# Side-chain changes in a minibinder against DinB

The target was the bacterial damage-inducible protein DinB.

Target sequence: MHIPECYGYLRRSRRDLWACLEGVPDEVLSKPVLPGKRFHCVKDLILHIPMIEDSWIHEDILRDTPVWEGVAALAGAKDGPNYAAFPLDTLLDYWRQVEASTLGYLERLGPEERARLVVVNGSKGEEHFTVDGLLWHVMVHEIRHGAQIGVLLQQAGIKPPFLDLLNYLPTV

Starting binder sequence: SYDFSKDARLLRDGLVKALAARENNGDDVAYYKQVFADAMGVAVEELGMTDEEFDKFVEENKNWALAKYE

All structures and binding outcomes described here were computed, not measured.

## Arg12 to Glu and Asp13 to Glu

With the starting design as the baseline, Arg12 to Glu and Asp13 to Glu sharply lowered predicted affinity. In the binder's first helix, Arg12 had made a hydrogen bond to target Ser55 and a salt bridge with target Glu59, while Asp13 rested against target Asn121. The variant could not be placed reliably, but a carboxylate facing Glu59 would plausibly turn attraction into repulsion. The starting design remained the incumbent.

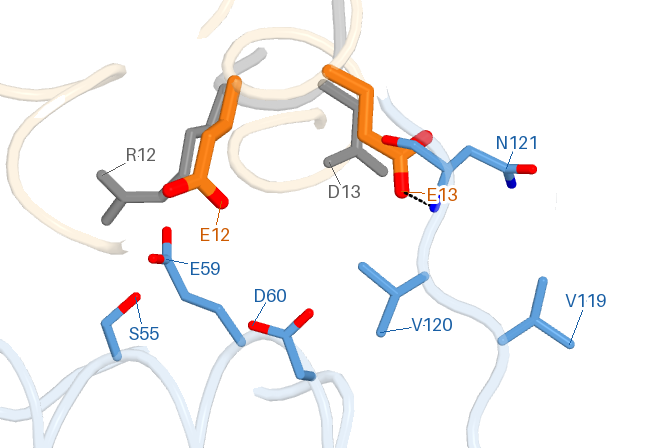
Arg12 to Glu and Asp13 to Glu near target Ser55, Glu59 and Asn121, with old side chains gray, new ones orange and target residues blue. Dashes in these pictures mark polar contacts in a single prediction; the text counts only contacts that most of the models share.

## Leu11 to Tyr and Leu66 to Phe

Here Leu11 to Tyr and Leu66 to Phe greatly lowered predicted binding, and both were dropped. Leu11, in the first helix, had grazed target Lys78, and Leu66, in the third, had lain against target Arg38. The aromatic rings may have been too bulky, though no dependable binding geometry emerged to show this.

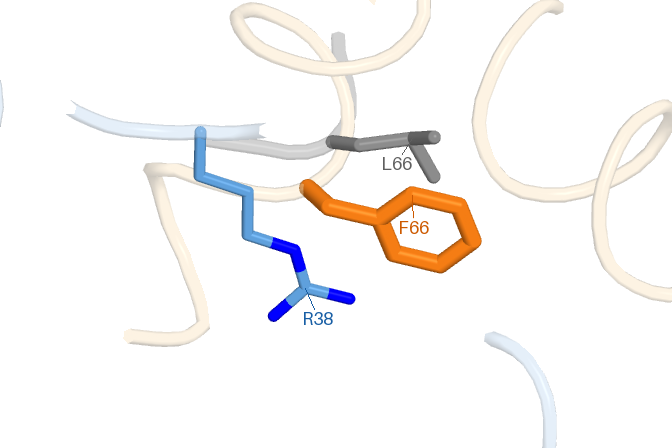
Leu66 to Phe beside target Arg38.

## Ala8 to Ser and Asn61 to Arg

With Ala8 to Ser and Asn61 to Arg, computed affinity rose. In the first helix, serine's hydroxyl turned simple packing against target Glu59 into a hydrogen bond. In the third, Arg61 formed a salt bridge with target Asp79, where asparagine had only brushed target Lys78. Binder Arg9 also gained a salt bridge with target Asp60 and a hydrogen bond to the backbone of target Val119, while binder Lys68 lost its bridge to Glu59.

Both changes gave a target carboxylate a polar partner, so either could have helped. This variant became the incumbent.

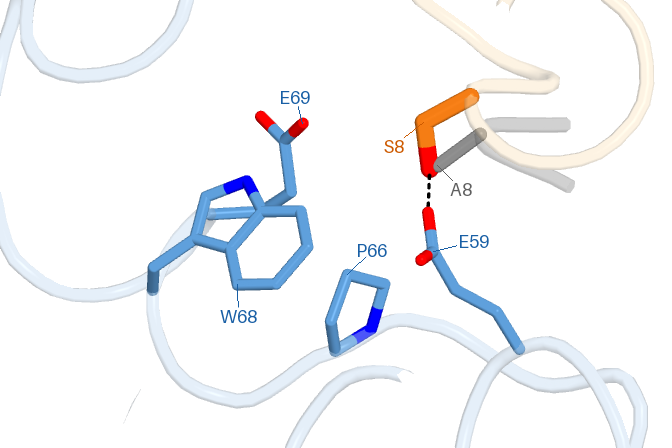
Ala8 to Ser near target Glu59, Pro66 and Trp68.

## Arg9 to Ser and Arg61 to Asn

In silico, the affinity of the variant with Arg9 to Ser and Arg61 to Asn declined steeply relative to the incumbent. Ser9, in the first helix, hydrogen-bonded to target Asp60 but lost arginine's salt bridge there and its reach to target Val119. Asn61 gave up the bridge to target Asp79. Either loss could have been costly, and neither change was kept.

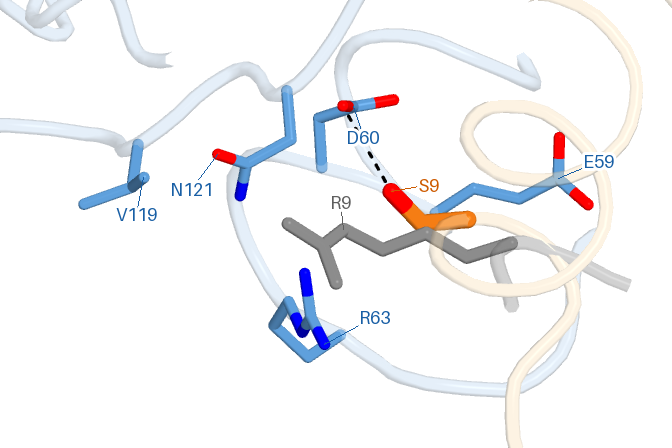
Arg9 to Ser near target Glu59, Asp60 and Val119.

## Arg9 to Ser and Asn63 to Ser

Introduced together, Arg9 to Ser and Asn63 to Ser were a large setback for predicted binding. Ser9 retained only its packing against target Glu59. In the third helix, Asn63 had leaned on target Arg38, which the shorter serine scarcely reached. Shrinking both side chains probably removed useful contact surface, and the incumbent stayed.

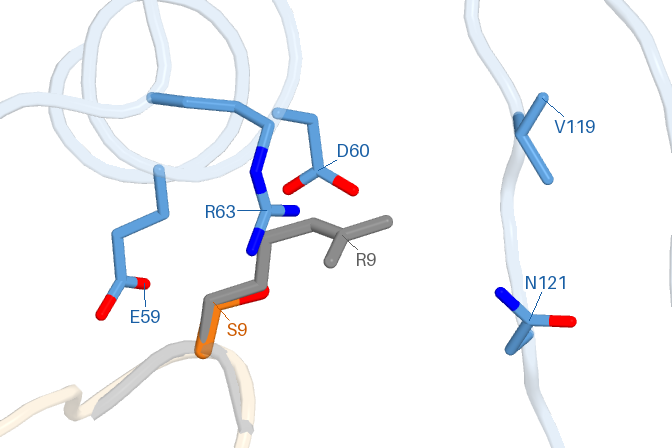
Arg9 to Ser with target Glu59, Asp60 and Arg63.

## Glu60 to Tyr and Trp64 to Asp

Against the incumbent, Glu60 to Tyr and Trp64 to Asp greatly lowered predicted affinity and were discarded. In the binder's third helix, Glu60 had only skimmed target Asp79 and Gly80, whereas Trp64 had lain against target Lys78. Replacing that broad ring with a small acid was a plausible cause, but the modelled complex was too uncertain to interpret.

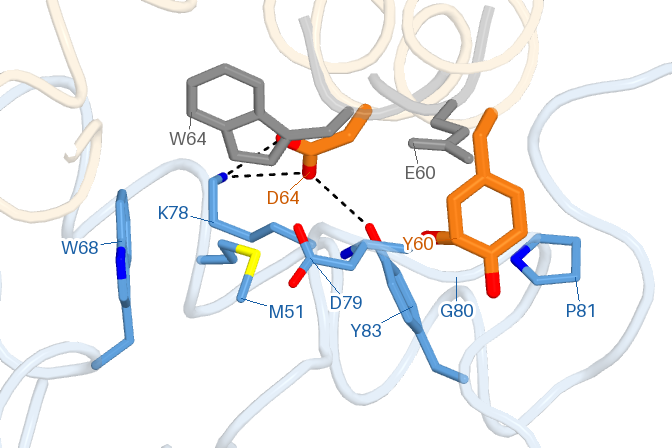
Trp64 to Asp and Glu60 to Tyr near target Lys78, Asp79 and Gly80.

## Arg12 to Asn and Glu60 to His

Here Arg12 to Asn and Glu60 to His sharply lowered computed binding. Asn12 made no lasting target contact, forfeiting arginine's bonds to target Ser55 and Glu59. New packing of His60 against target Asp79 and of binder Trp64 against target Met51 apparently could not compensate. The incumbent stood.

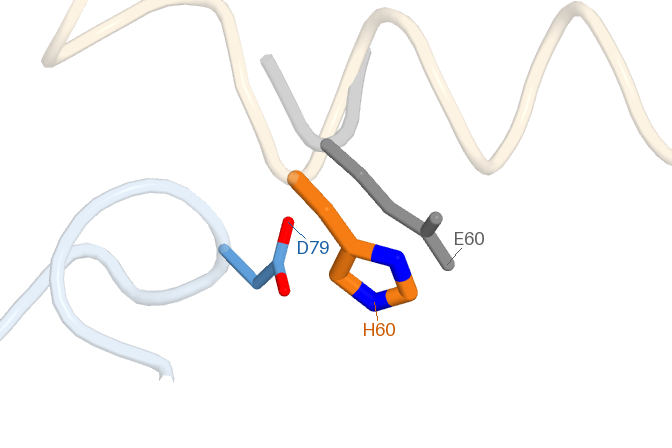
Glu60 to His beside target Asp79.

## Asn63 to Trp and Trp64 to Tyr

With Asn63 to Trp and Trp64 to Tyr, predicted affinity fell steeply, and the pair was dropped. Both new residues nevertheless added contacts: Trp63 reached target Pro81, and Tyr64 touched target Trp68 and hydrogen-bonded to target Glu59. Elsewhere, the salt bridge with target Asp60 passed from binder Arg9 to Arg12, and binder Asp13 left target Asn121. These contacts did not readily explain so large a decline.

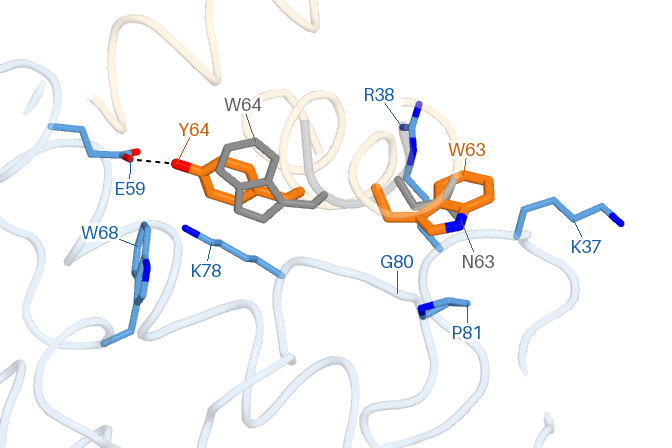
Asn63 to Trp and Trp64 to Tyr among target Arg38, Glu59, Trp68, Lys78 and Pro81.

## Arg9 to Ser and Glu70 to Val

In silico, the variant with Arg9 to Ser and Glu70 to Val declined far below the incumbent in affinity. At the binder's C terminus, Glu70 had formed a salt bridge with target Arg38 and rested against target Phe39. Valine could not supply that charge, nor could Ser9 supply one for target Asp60. Losing both ion pairs may have mattered, although no trustworthy structure was available. Neither change was kept.

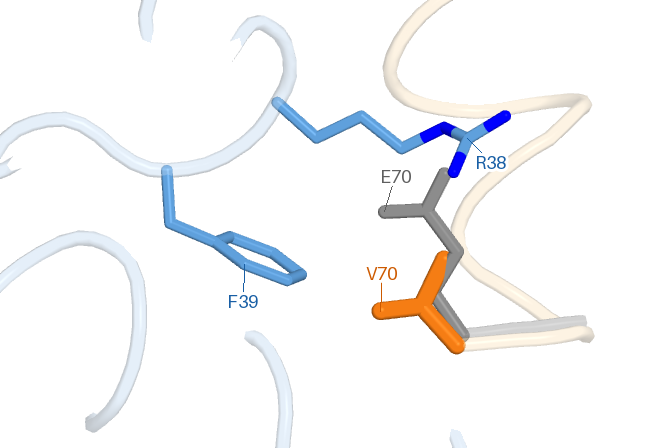
Glu70 to Val beside target Arg38 and Phe39.

## Arg9 to Phe and Asp13 to Gly

Introduced into this binder, Arg9 to Phe and Asp13 to Gly were roughly neutral for predicted binding, so the incumbent stayed. Phe9 lost arginine's polar bonds but covered target Glu59, Asp60 and Arg63, without placing a positive charge beside Arg63. Gly13 hardly reached target Asn121, while binder Ser8 gained packing against target Glu59 and Pro66. Compared with the serine variants, this suggested that size mattered more than charge at position 9, though the accompanying changes differed.

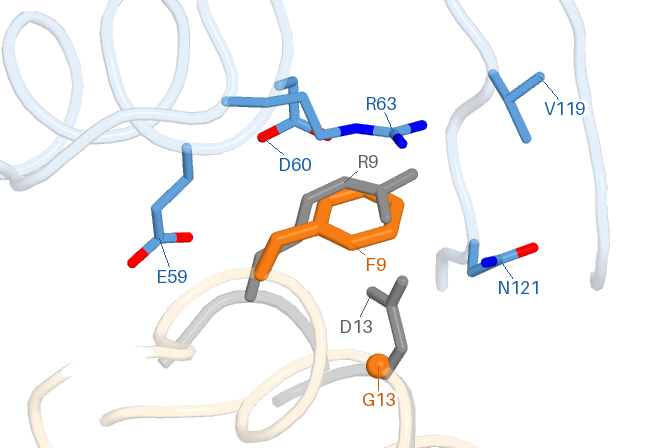
Arg9 to Phe and Asp13 to Gly near target Glu59, Asp60, Arg63 and Asn121.

## Arg12 to Tyr and Glu60 to Gln

With the incumbent as the baseline, Arg12 to Tyr and Glu60 to Gln greatly lowered expected affinity and were rejected. The binder's placement was unresolved, but a neutral tyrosine could not have preserved the salt bridge with target Glu59. Acidic, amide and aromatic replacements for Arg12 had now all accompanied large losses, implicating that arginine without isolating it.

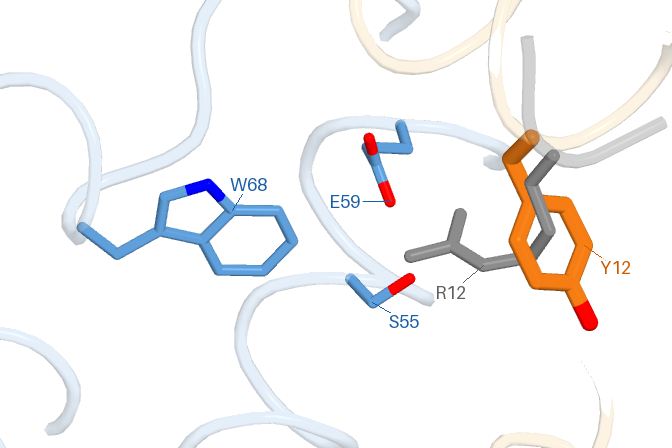
Arg12 to Tyr near target Ser55, Glu59 and Trp68.

## Ser8 to Pro and Glu70 to Asp

Here Ser8 to Pro and Glu70 to Asp sharply lowered modelled binding, leaving the incumbent in place. Asp70 preserved the salt bridge with target Arg38 and the backbone hydrogen bonds to target Arg144 and His145. Pro8 lost the hydrogen bond to target Glu59. Because proline also lacks the backbone NH that helps hold a helix together, it was the likelier cause.

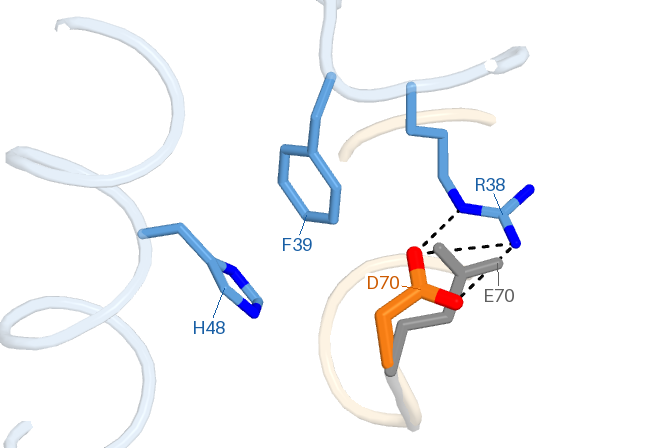
Glu70 to Asp near target Arg38, Phe39 and His48.

## Asn25 to His and Glu60 to Lys

With Asn25 to His and Glu60 to Lys, predicted affinity rose. Binder position 25, in a loop, had no persistent target contact before or after. Lys60 settled against target Asp79, and binder Arg61 gained packing against target Lys78. Exchanging a negative charge for a positive one beside Asp79 was the simplest explanation, though an indirect contribution from His25 remained possible. Both changes entered the new incumbent.

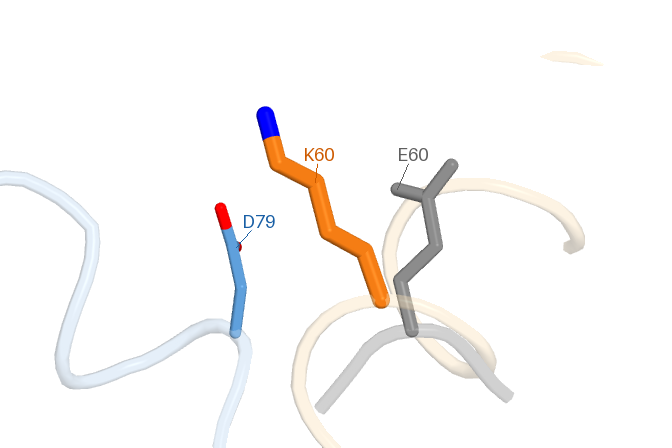
Glu60 to Lys beside target Asp79.

## Arg9 to Trp and Lys68 to Arg

In silico, affinity declined with Arg9 to Trp and Lys68 to Arg, and the incumbent was retained. Trp9 kept the contacts with target Glu59 and Arg63. In the binder's tail, Arg68 still bonded to target Ser55 and Asp60 but lost lysine's packing against Ile52 and Ser55. Its neighbours Ala67 and Tyr69 lost contact with target Phe39 and Trp56, respectively. The wider guanidinium group may have unsettled the tail, though Trp9 could also have contributed.

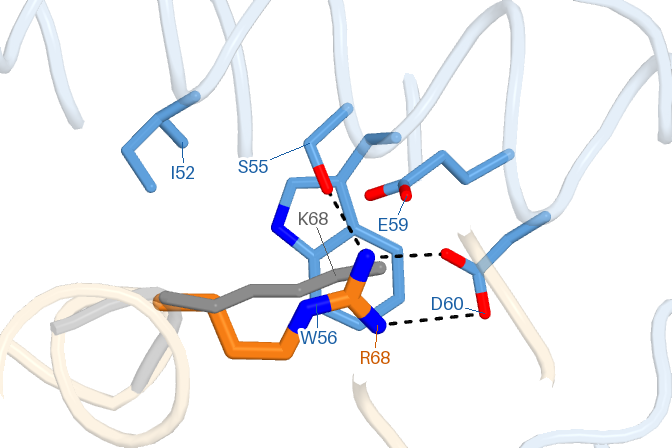
Lys68 to Arg among target Ile52, Ser55, Trp56, Glu59 and Asp60.

## Asp13 to Glu and Glu70 to Asp

Introduced together, Asp13 to Glu and Glu70 to Asp were an improvement for predicted binding and were carried forward. Glu13 still rested against target Asn121. Asp70 kept the salt bridge with target Arg38 but lost contact with target Phe39 and His145. Binder Lys68 regained its bridge to target Glu59, perhaps because the tail sat differently, since the changed residues' own contacts did not explain the gain.

Each change had earlier appeared in a much poorer variant, a reminder that a pair's outcome need not apply to both members.

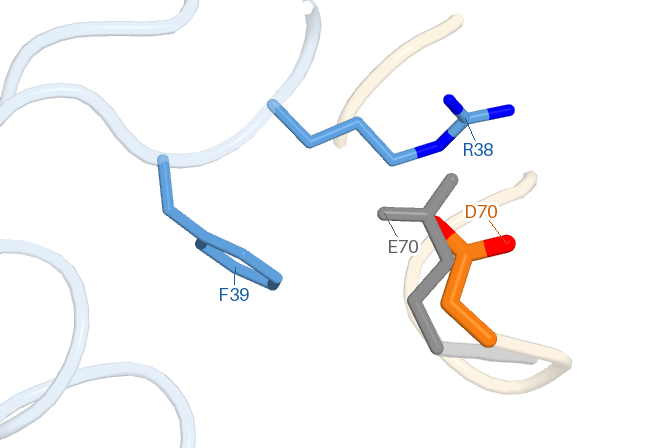
Glu70 to Asp beside target Arg38 and Phe39.

## The final design

That last variant was the best overall, with a confidently modelled interface and far better predicted binding than the start. It carried Ala8 to Ser, Asp13 to Glu, Asn25 to His, Glu60 to Lys, Asn61 to Arg and Glu70 to Asp.

Final binder sequence: SYDFSKDSRLLREGLVKALAARENHGDDVAYYKQVFADAMGVAVEELGMTDEEFDKFVEKRKNWALAKYD

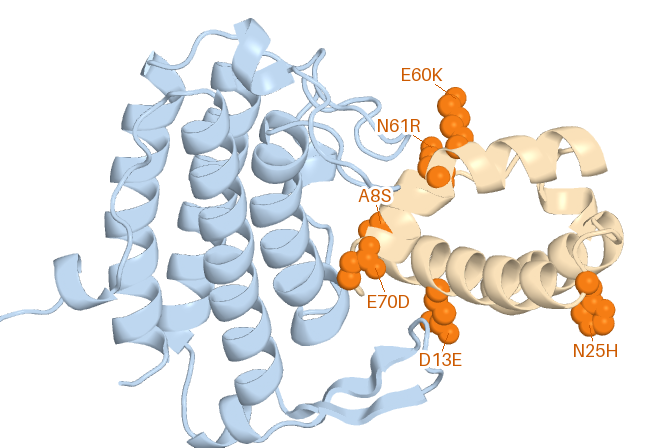
The whole final complex, with the target pale blue, the binder pale orange and side chains that differ from the start as orange spheres.

## What DinB wants from a binder

Because the changes came in pairs, preferences at single positions remained inferences. In the binder's first helix, the predictions favored Ser8 and Arg12 as partners for target Glu59, a sizeable residue such as arginine or phenylalanine at position 9, and Glu13 against target Asn121. In the third helix, they favored positive charges at positions 60 and 61, both of which ended up forming salt bridges with target Asp79. They also favored keeping Trp64 against target Lys78, and Asn63 and Leu66 against target Arg38. In the tail, they favored Lys68, lying along target Ile52 and Trp56 while pairing with target Glu59 and Asp60, and an acid at position 70 for Arg38.

The predictions argued against replacing binder Arg12 or Trp64, putting proline at position 8, shrinking position 9 to serine, enlarging Leu11 and Leu66 together to aromatics, or removing the charge at position 70. More mildly, they disfavored combining tryptophan at position 9 with arginine at position 68.